Scientist: The target is the thiol-disulfide isomerase and thioredoxin of Aeropyrum camini.

Target sequence: MDGRMTKIVTAKDVKDVLRELDSSKKVVIDFWSPYCKPCEIIDKILLQLIESGECKDMTIIKVNAVETPEAILTFSVLGLPTLILYEDGKEKARFYGAKDVEEIKEMLKC

Starting minibinder sequence: SFFFNFNIKKMSFEEFGKVQILFVYELKREAIEGGEADEKVLERLKQVLKIIEENPEALREAYKKAKAAANQ

A model of the two together, with the target as the first chain:
């Protein structure tokens, strides 16, 4: 039910990310790559939180750092995985590395 | 990847630039070794490296954002 109000977007370029930050109240940018095993854990936790309804009313933007490397400089990304929380177009938090479900819930204000 | 071990609070601008270059270079290397390197992907990675090397103003802005985020 509540997962209907959260959407997952895959960015094709950095402009997709910037456009979403201008139009959505709560955005989580999820930087990953196919070669990043800890990224798989983060992505599974995010999906679990959406499906459970614990995290709602947000847009998750997935950015493949290999496919959209311009975003690395734009968002000051230093490694993977990286999650960045934006609210009302302003960065509120960023987190690096492996995190468990409770840590992610806290950082996303779920 | 060991890139998530960086101490951003203690990182100088010069170190930040080197880490950005190393991170993009590692992405390029992994794409080649993974056998999924598309010529367009490799060219985009090269262009990002060029921007980092030739646009110190953009790198400075990225550094300021990383430092601000680390202090919050």
């Amino acid at each position: 039910m509540d997962g209907r109000m959260t959407k997952i977007v895959t960015a094709k370029d950095v402009k997709d990310v910037l456009r979403e930050l201008d139009s959505s109240k709560k955005v989580v940018i999820d930087f990953w790559s196919p070669y990043c095993k800890p990224c798989e854990i983060i992505d599974k936790i995010l999906l679990q939180l959406i499906e459970s309804g614990e995290c709602k009313d947000m847009t998750i933007i997935k950015v493949n750092a290999v496919e959209t490397p311009e975003a690395i400089l734009t968002f000051s990304v230093l490694g993977l995985p990286t999650l960045i929380l934006y609210e009302d177009g302003k960065e509120k938090a960023r987190f690096y590395g492996a995190k468990d479900v409770e840590e992610i819930k806290e950082m996303l204000k779920c | 990847s060991f890139f998530f071990n960086f101490n951003i609070k203690k990182m100088s601008f010069e170190e930040f630039g080197k880490v950005q270059i190393l991170f993009v270079y590692e992405l390029k290397r992994e794409a080649i070794e993974g056998g999924e390197a598309d010529e367009k992907v490799l060219e985009r990675l090269k262009q990002v490296l060029k921007i980092i090397e030739e646009n110190p103003e953009a790198l400075r802005e990225a550094y300021k954002k990383a430092k601000a985020a680390a202090n919050q």

Nothing here is measured; all structures and binding outcomes are computed predictions.

The first candidate is p.Phe23Leu + p.Glu30Leu. Binder Phe23 lies against target Ile72, Val77, Leu78, Gly79 and Leu80, and Glu30 against target Tyr35. Is binding diminished?

Colleague: Yes, predicted binding is greatly diminished. The binder cannot be placed reliably, so there are no contacts to show which edit is responsible.

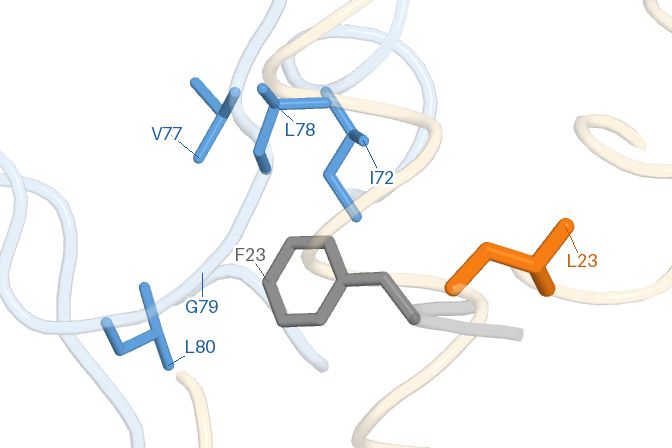
Binder p.Phe23Leu, overlaid on the earlier pose, with the old side chain gray, the new one orange, and target Ile72 and Val77 to Leu80 blue. Dashes in these pictures mark polar contacts in a single prediction; the text follows the consensus of the predictions, so the two can differ.

Scientist: In p.Glu36Asp + p.Asn55Asp, binder loop residue Glu36 grazes target Tyr35, while Asn55 has no lasting contact. Does this hurt or help?

Colleague: It helps in the prediction and becomes the reference. Asp36 rests against target Tyr35 and hydrogen-bonds to it, perhaps because the shorter side chain positions its carboxylate better. Asp55 stays off the target, though it could contribute indirectly.

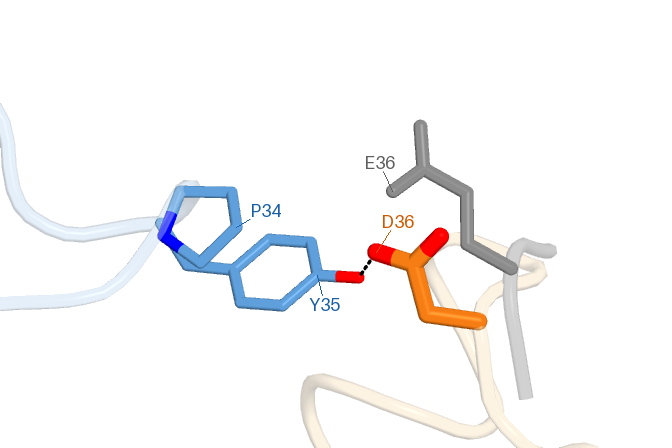
Binder p.Glu36Asp beside target Pro34 and Tyr35.

Scientist: Binder Ile8, in a loop, touches target Leu78 and Tyr96, and Glu30 touches target Tyr35. Does p.Ile8Ala + p.Glu30Gln improve binding?

Colleague: No, it is predicted to be roughly neutral. Gln30 keeps the tyrosine contact without a charge. Ala8 hardly reaches target Leu78, but binder Met11 now meets that leucine and may compensate.

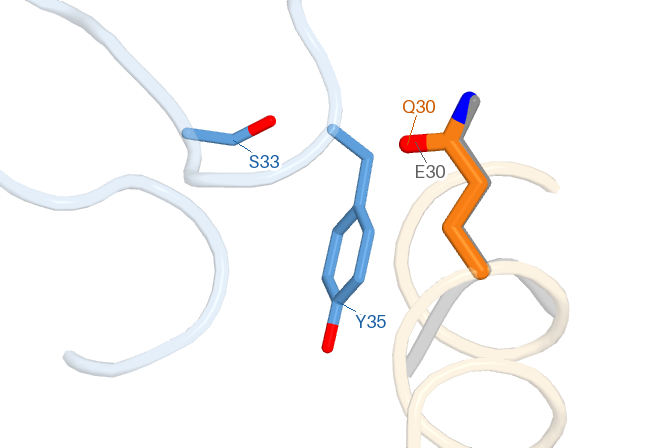
Binder p.Glu30Gln near target Ser33 and Tyr35.

Scientist: Binder Gly34, in the first helix, skims target Tyr35; Ala69, in the third, touches target Arg94. What is the net effect of p.Gly34Lys + p.Ala69Ile?

Colleague: A net loss in predicted binding. Lys34 leans on target Tyr35, and Ile69 on target Glu91 and Arg94. These added contacts don't explain the loss.

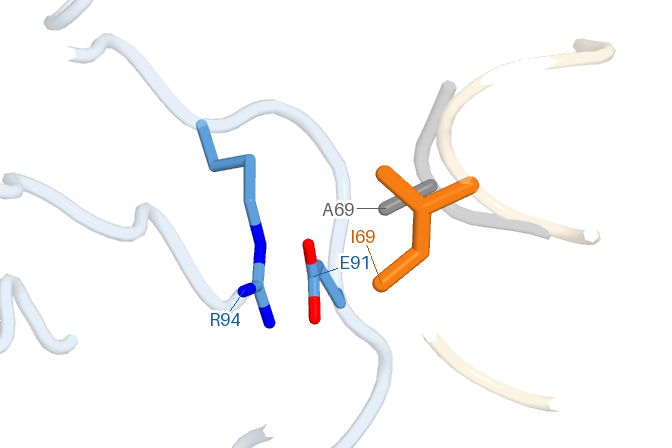
Binder p.Ala69Ile with target Glu91 and Arg94.

Scientist: Binder Ile8 touches target Leu78 and Tyr96, and Lys65, in the third helix, hydrogen-bonds to the backbone of target Thr74. After p.Ile8Trp + p.Lys65Gln, does binding go down?

Colleague: Yes, modelled binding goes down. Trp8 additionally reaches target Arg94, while Gln65 trades the backbone bond for one to target Ser76 and contact with target Phe75. Tryptophan's bulk or the lost positive charge may be the cost.

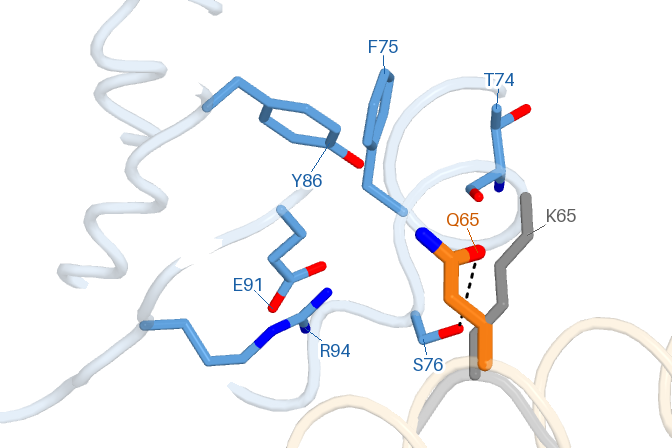
Binder p.Lys65Gln near target Thr74, Phe75 and Ser76.

Scientist: In the binder's third helix, Leu59 grazes target Leu73, while Ala62 rests on it and makes a backbone hydrogen bond to target Ser76. Does p.Leu59Phe + p.Ala62Ser diminish binding?

Colleague: Yes, severely in the prediction, and no dependable arrangement emerges. A bulky ring or a polar hydroxyl might disturb packing around that leucine.

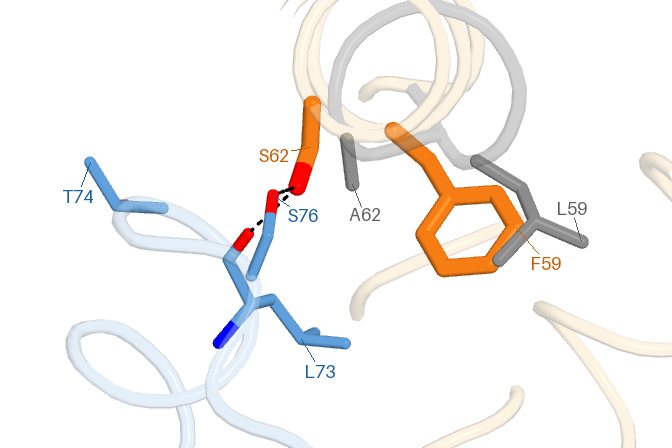
Binder p.Leu59Phe + p.Ala62Ser with target Leu73, Thr74 and Ser76.

Scientist: In the binder's first helix, Phe16 touches target Leu78, and Phe23 covers target Ile72 and Val77 to Leu80. Does p.Phe16Met + p.Phe23Ala hurt or help?

Colleague: It hurts predicted binding badly, leaving the binder's placement uncertain. Removing both rings probably strips too much nonpolar surface from this hydrophobic patch.

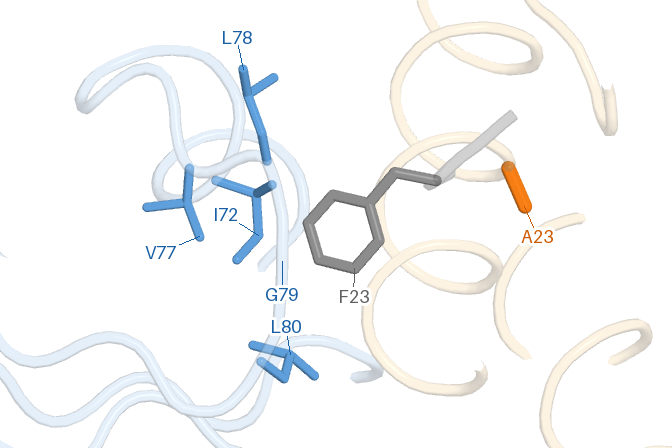
Binder p.Phe23Ala with target Ile72 and Val77 to Leu80.

Scientist: Binder Gly34 skims target Tyr35, and Val41, in the second helix, only just reaches target Val66 and Glu67. Does p.Gly34Ser + p.Val41Thr improve binding?

Colleague: Yes, predicted binding improves, and both edits join the reference. Ser34 contacts target Tyr35 and takes over the hydrogen bond from binder Asp36, while binder Ala31 also meets the ring. Thr41 settles against target Val66. Small hydroxyl side chains plausibly suit these partly polar loops, though neither edit is isolated.

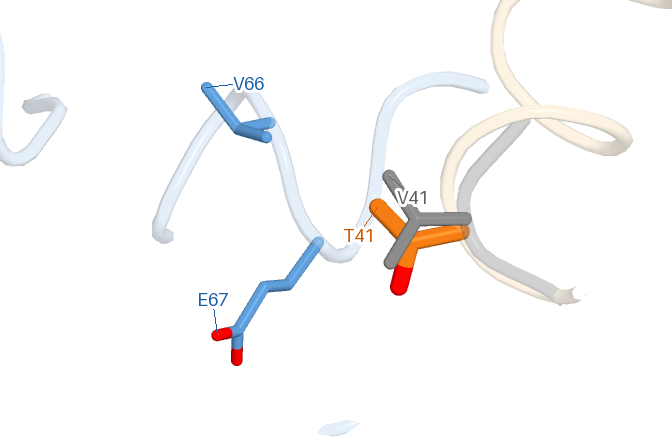
Binder p.Val41Thr beside target Val66 and Glu67.

Scientist: Binder Ala62 touches target Leu73 and bonds through its backbone to target Ser76; Lys65 now only brushes target Thr74 and Ser76. What is the net effect of p.Ala62Val + p.Lys65Arg?

Colleague: A computed loss in binding. Val62 keeps alanine's contacts and also presses on the serine, while Arg65 hydrogen-bonds to the backbone of target Leu73 and Thr74. Binder Ala31 leaves target Tyr35, but the contacts give no clear cause.

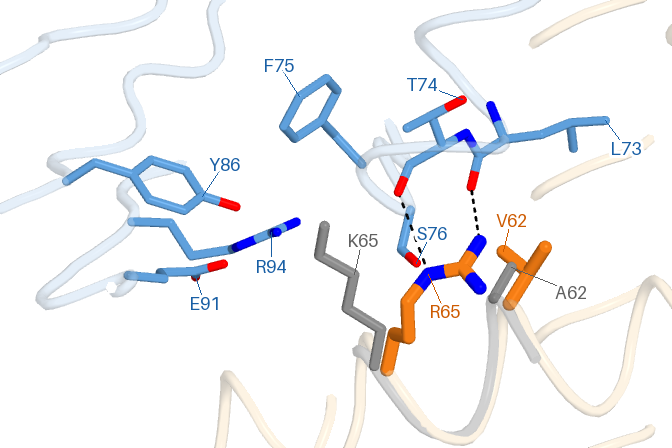
Binder p.Ala62Val + p.Lys65Arg near target Leu73 to Ser76.

Scientist: Next is p.Phe3Tyr + p.Val19Glu + p.Leu45Met + p.Lys65Gln. The first three positions touch target Tyr96, Leu78 and Pro69 respectively, and Lys65 brushes target Thr74 and Ser76. Does binding drop?

Colleague: Yes, it is predicted to drop. Tyr3 shifts to target Gly97, Met45 adds target Val66, and Gln65 hydrogen-bonds to target Ser76. Glu19 scarcely meets target Leu78; a charge beside that hydrophobic residue is one possible cause.

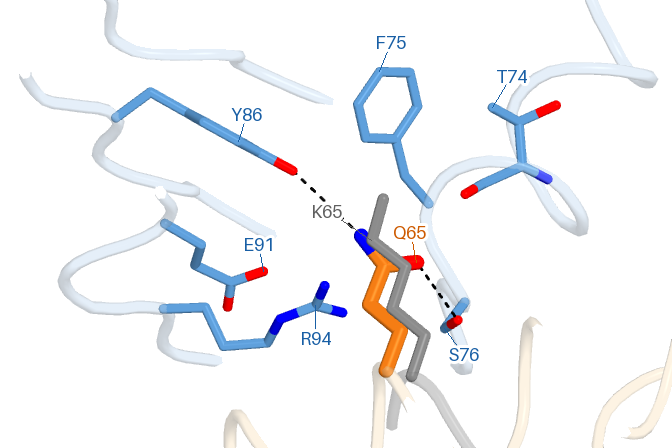
Binder p.Lys65Gln with target Thr74, Phe75 and Ser76.

Scientist: Binder Gln20, in the first helix, hydrogen-bonds to the backbone of target Val77 and touches target Leu78; Ala68 has no steady partner. Is binding diminished with p.Gln20Ala + p.Ala68Glu?

Colleague: Yes, modelled binding falls sharply. Ala20 loses the bond and most of the leucine contact, and Glu68 stays off the target. Alanine may be too small here, although the new charge could also matter.

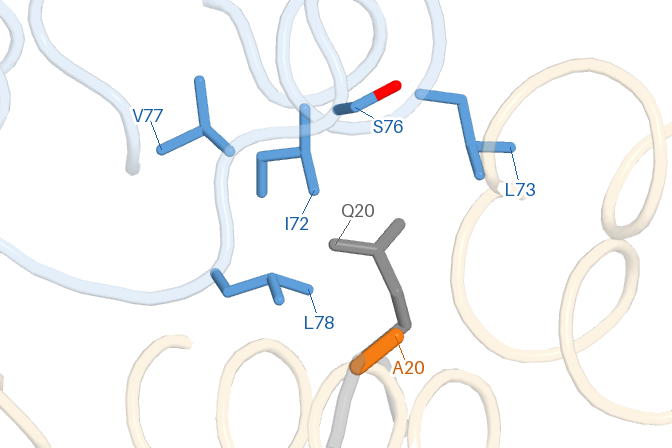
Binder p.Gln20Ala near target Val77 and Leu78.

Scientist: Consider p.Phe2Leu + p.Arg44Asn + p.Lys65Arg + p.Ala69Ser. Binder Arg44, in the second helix, bonds to the target's Glu67 backbone, lies on its Pro69 and forms a salt bridge with its Glu70. Phe2 skims target Leu78 to Leu80, Lys65 brushes target Thr74 and Ser76, and Ala69 touches target Glu91. Does this hurt or help?

Colleague: It hurts greatly in the prediction. Asn44 keeps only the proline contact, and Leu2 disengages. Arg65 bonds to the target backbone and Ser69 to target Glu91, but these probably cannot replace the polar interactions of Arg44.

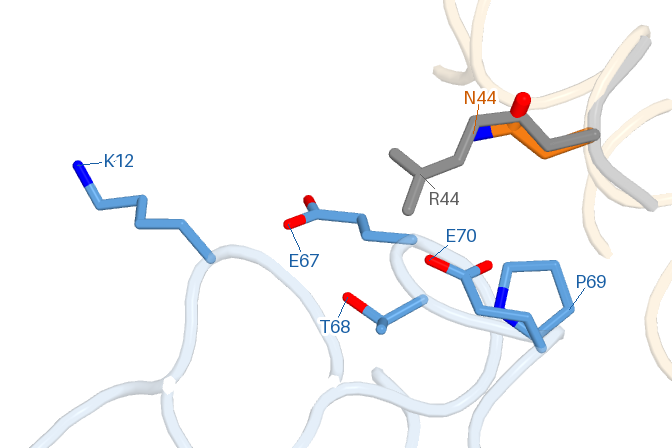
Binder p.Arg44Asn with target Glu67, Pro69 and Glu70.

Scientist: Binder loop residue Phe6 touches target Leu78 and Tyr96, and Phe23 covers target Ile72 and Val77 to Leu80. Does p.Phe6Val + p.Phe23Leu improve binding?

Colleague: No, predicted binding is about level. Val6 keeps both partners, and Leu23 loses only target Leu80, so smaller hydrophobic residues seem adequate. The first candidate's loss may therefore involve p.Glu30Leu, though the reference has since changed.

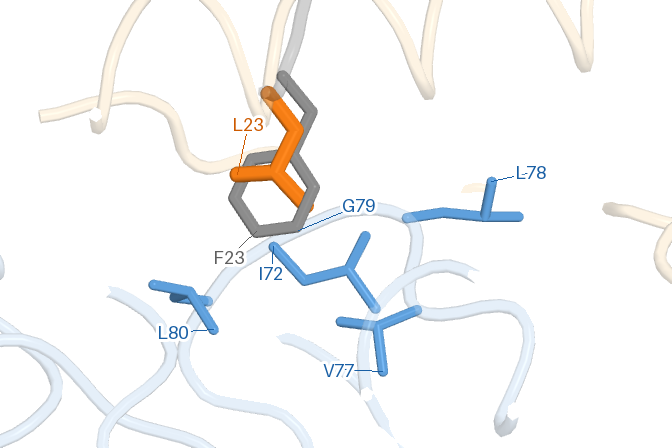
Binder p.Phe23Leu with target Ile72 and Val77 to Leu80.

Scientist: Binder Leu27, in the first helix, rests on target Ala65; Ile51, in the second, grazes target Leu73. What is the net effect of p.Leu27Gln + p.Ile51Thr?

Colleague: A large predicted loss, with no trustworthy placement. Both edits make hydrophobic positions polar, which could weaken the interface or the binder's own core.

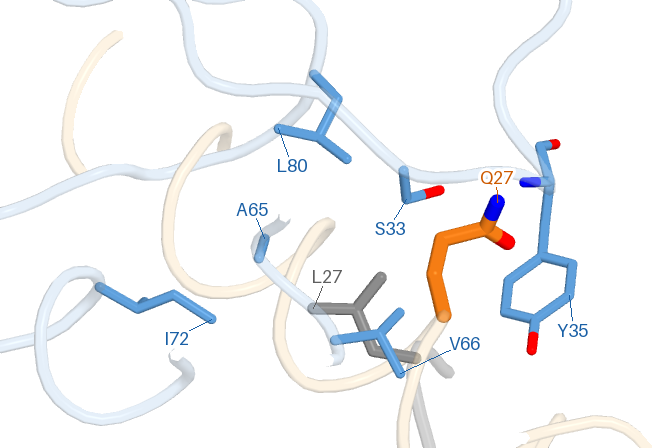
Binder p.Leu27Gln, overlaid on the earlier pose, near target Ala65, Val66 and Ile72.

Scientist: Binder Arg44 engages target Glu67, Pro69 and Glu70, while Ile51 lightly meets target Leu73. After p.Arg44Val + p.Ile51Met, does binding go down?

Colleague: Yes, steeply in the prediction, and the complex is too uncertain to read. Valine cannot make arginine's salt bridge or side-chain hydrogen bond, a likely contributor.

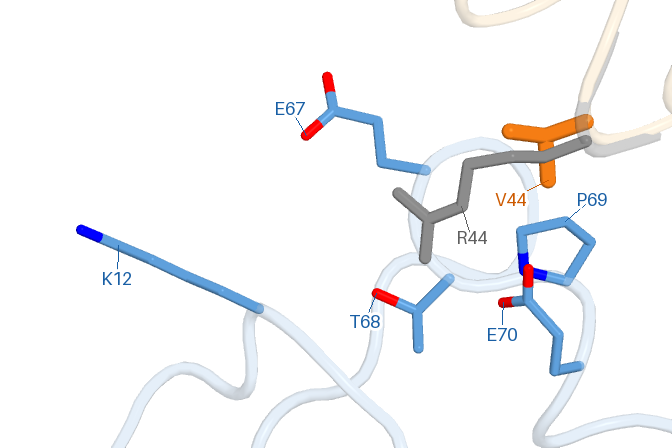
Binder p.Arg44Val, overlaid on the earlier pose, near target Glu67, Pro69 and Glu70.

Scientist: In p.Arg44Lys + p.Ala58Ile, binder Arg44 starts with those same partners, and Ala58, in the third helix, skims target Leu73. Is binding diminished?

Colleague: Yes, computed binding is much weaker. Lys44 keeps the backbone bond and proline contact but loses the salt bridge to target Glu70, suggesting that charge alone is insufficient. Ile58 makes no lasting contact and binder Ala62 leaves target Leu73, so either edit could matter.

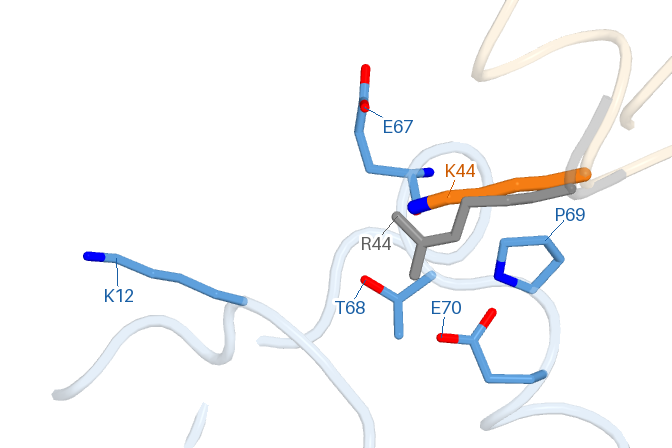
Binder p.Arg44Lys with target Glu67, Pro69 and Glu70.

Scientist: Binder Phe6 lies against target Leu78 and Tyr96, and the terminal Gln72 brushes target Lys92. Does p.Phe6Lys + p.Gln72Phe hurt or help?

Colleague: It hurts predicted binding. Lys6 only grazes target Leu78, Phe72 finds no steady partner, and binder Ile8 loses target Tyr96. A charged side chain probably suits this nonpolar surface poorly.

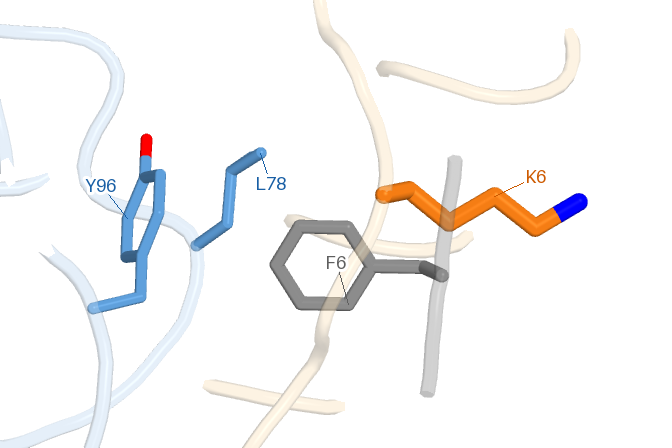
Binder p.Phe6Lys beside target Leu78 and Tyr96.

Scientist: Binder Gln20 bonds to the target's Val77 backbone and touches its Leu78; Ala66, in the third helix, skims target Ser76. Does p.Gln20Phe + p.Ala66Met improve binding?

Colleague: No, modelled binding is far worse. Phe20 loses the bond and contacts target Ile72, Leu73 and Leu78, while Met66 meets target Ser76. Binder Ile8 loses target Leu78 and binder Val24 loses target Ile72, so the added bulk may displace neighbours.

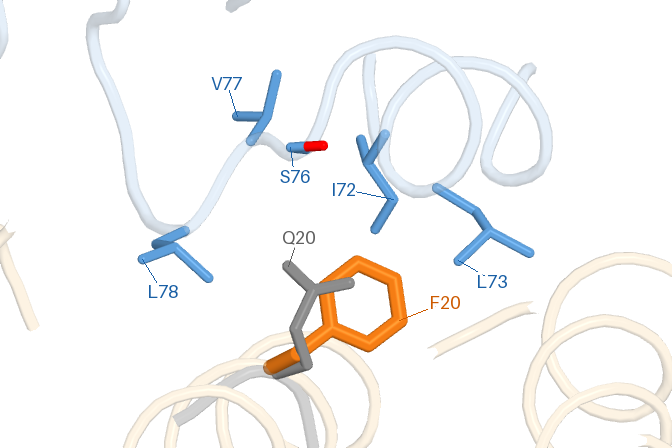
Binder p.Gln20Phe among target Ile72, Leu73, Val77 and Leu78.

Scientist: Take p.Gln20Leu + p.Ile21Leu + p.Glu30Gln + p.Asp38Ser. Binder Gln20 engages target Val77 and Leu78, and Glu30 touches target Tyr35; Ile21 and Asp38 have no stable contacts. What is the net effect?

Colleague: A net gain in predicted binding, making this the reference. Leu20 keeps target Leu78 without the backbone bond, and Gln30 keeps target Tyr35. Leu21 and Ser38 stay off the target. Binder Thr41 gains target Glu67, and binder Ile51 gains target Leu73. Leucine may fit the hydrophobic patch better than alanine or phenylalanine, but no single edit can take the credit.

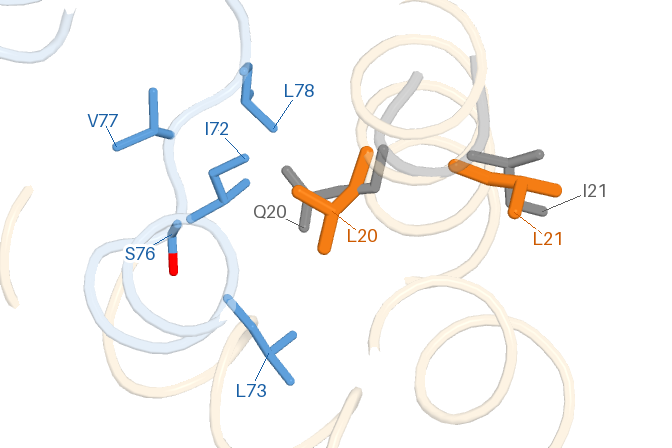
Binder p.Gln20Leu + p.Ile21Leu with target Ile72, Leu73, Val77 and Leu78.

Scientist: Which design is best overall?

Colleague: That last candidate, predicted to bind far better than the start. It carries p.Gln20Leu + p.Ile21Leu + p.Glu30Gln + p.Gly34Ser + p.Glu36Asp + p.Asp38Ser + p.Val41Thr + p.Asn55Asp.

Its sequence: SFFFNFNIKKMSFEEFGKVLLLFVYELKRQAIESGDASEKTLERLKQVLKIIEEDPEALREAYKKAKAAANQ

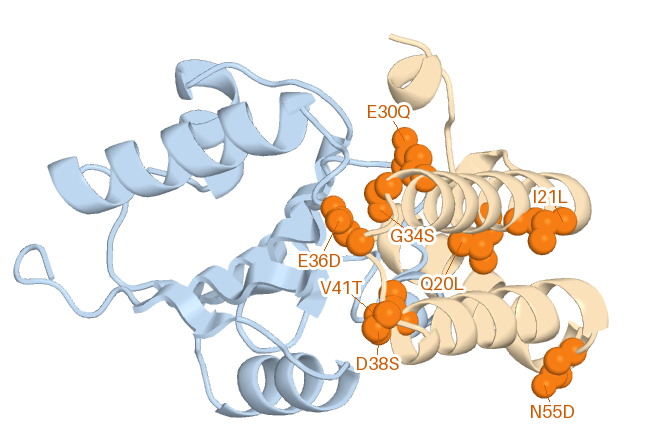
The final complex, with the target pale blue, the binder pale orange and side chains that differ from the start as orange spheres.

Scientist: What does this target want from a binder?

Colleague: The predictions favor hydrophobic cover over target Ile72 and Val77 to Leu80, especially Leu78. Binder Phe16, Val19, Leu20, Phe23 and Val24 supply it, helped by the N-terminal loop. A medium-sized side chain seems best at binder position 20, and position 23 can tolerate leucine.

They also favor binder Arg44 across target Glu67, Pro69 and Glu70, small hydroxyl residues at binder positions 34 and 41 facing target Tyr35 and Glu67, and nonpolar binder Leu27, Ile51 and Ala62 against target Ala65 and Leu73.

Because the edits come in groups, each preference is an inference. The predictions argue against replacing binder Arg44, putting charges beside target Leu78, or enlarging third-helix residues, where extra contacts repeatedly accompany weaker computed binding.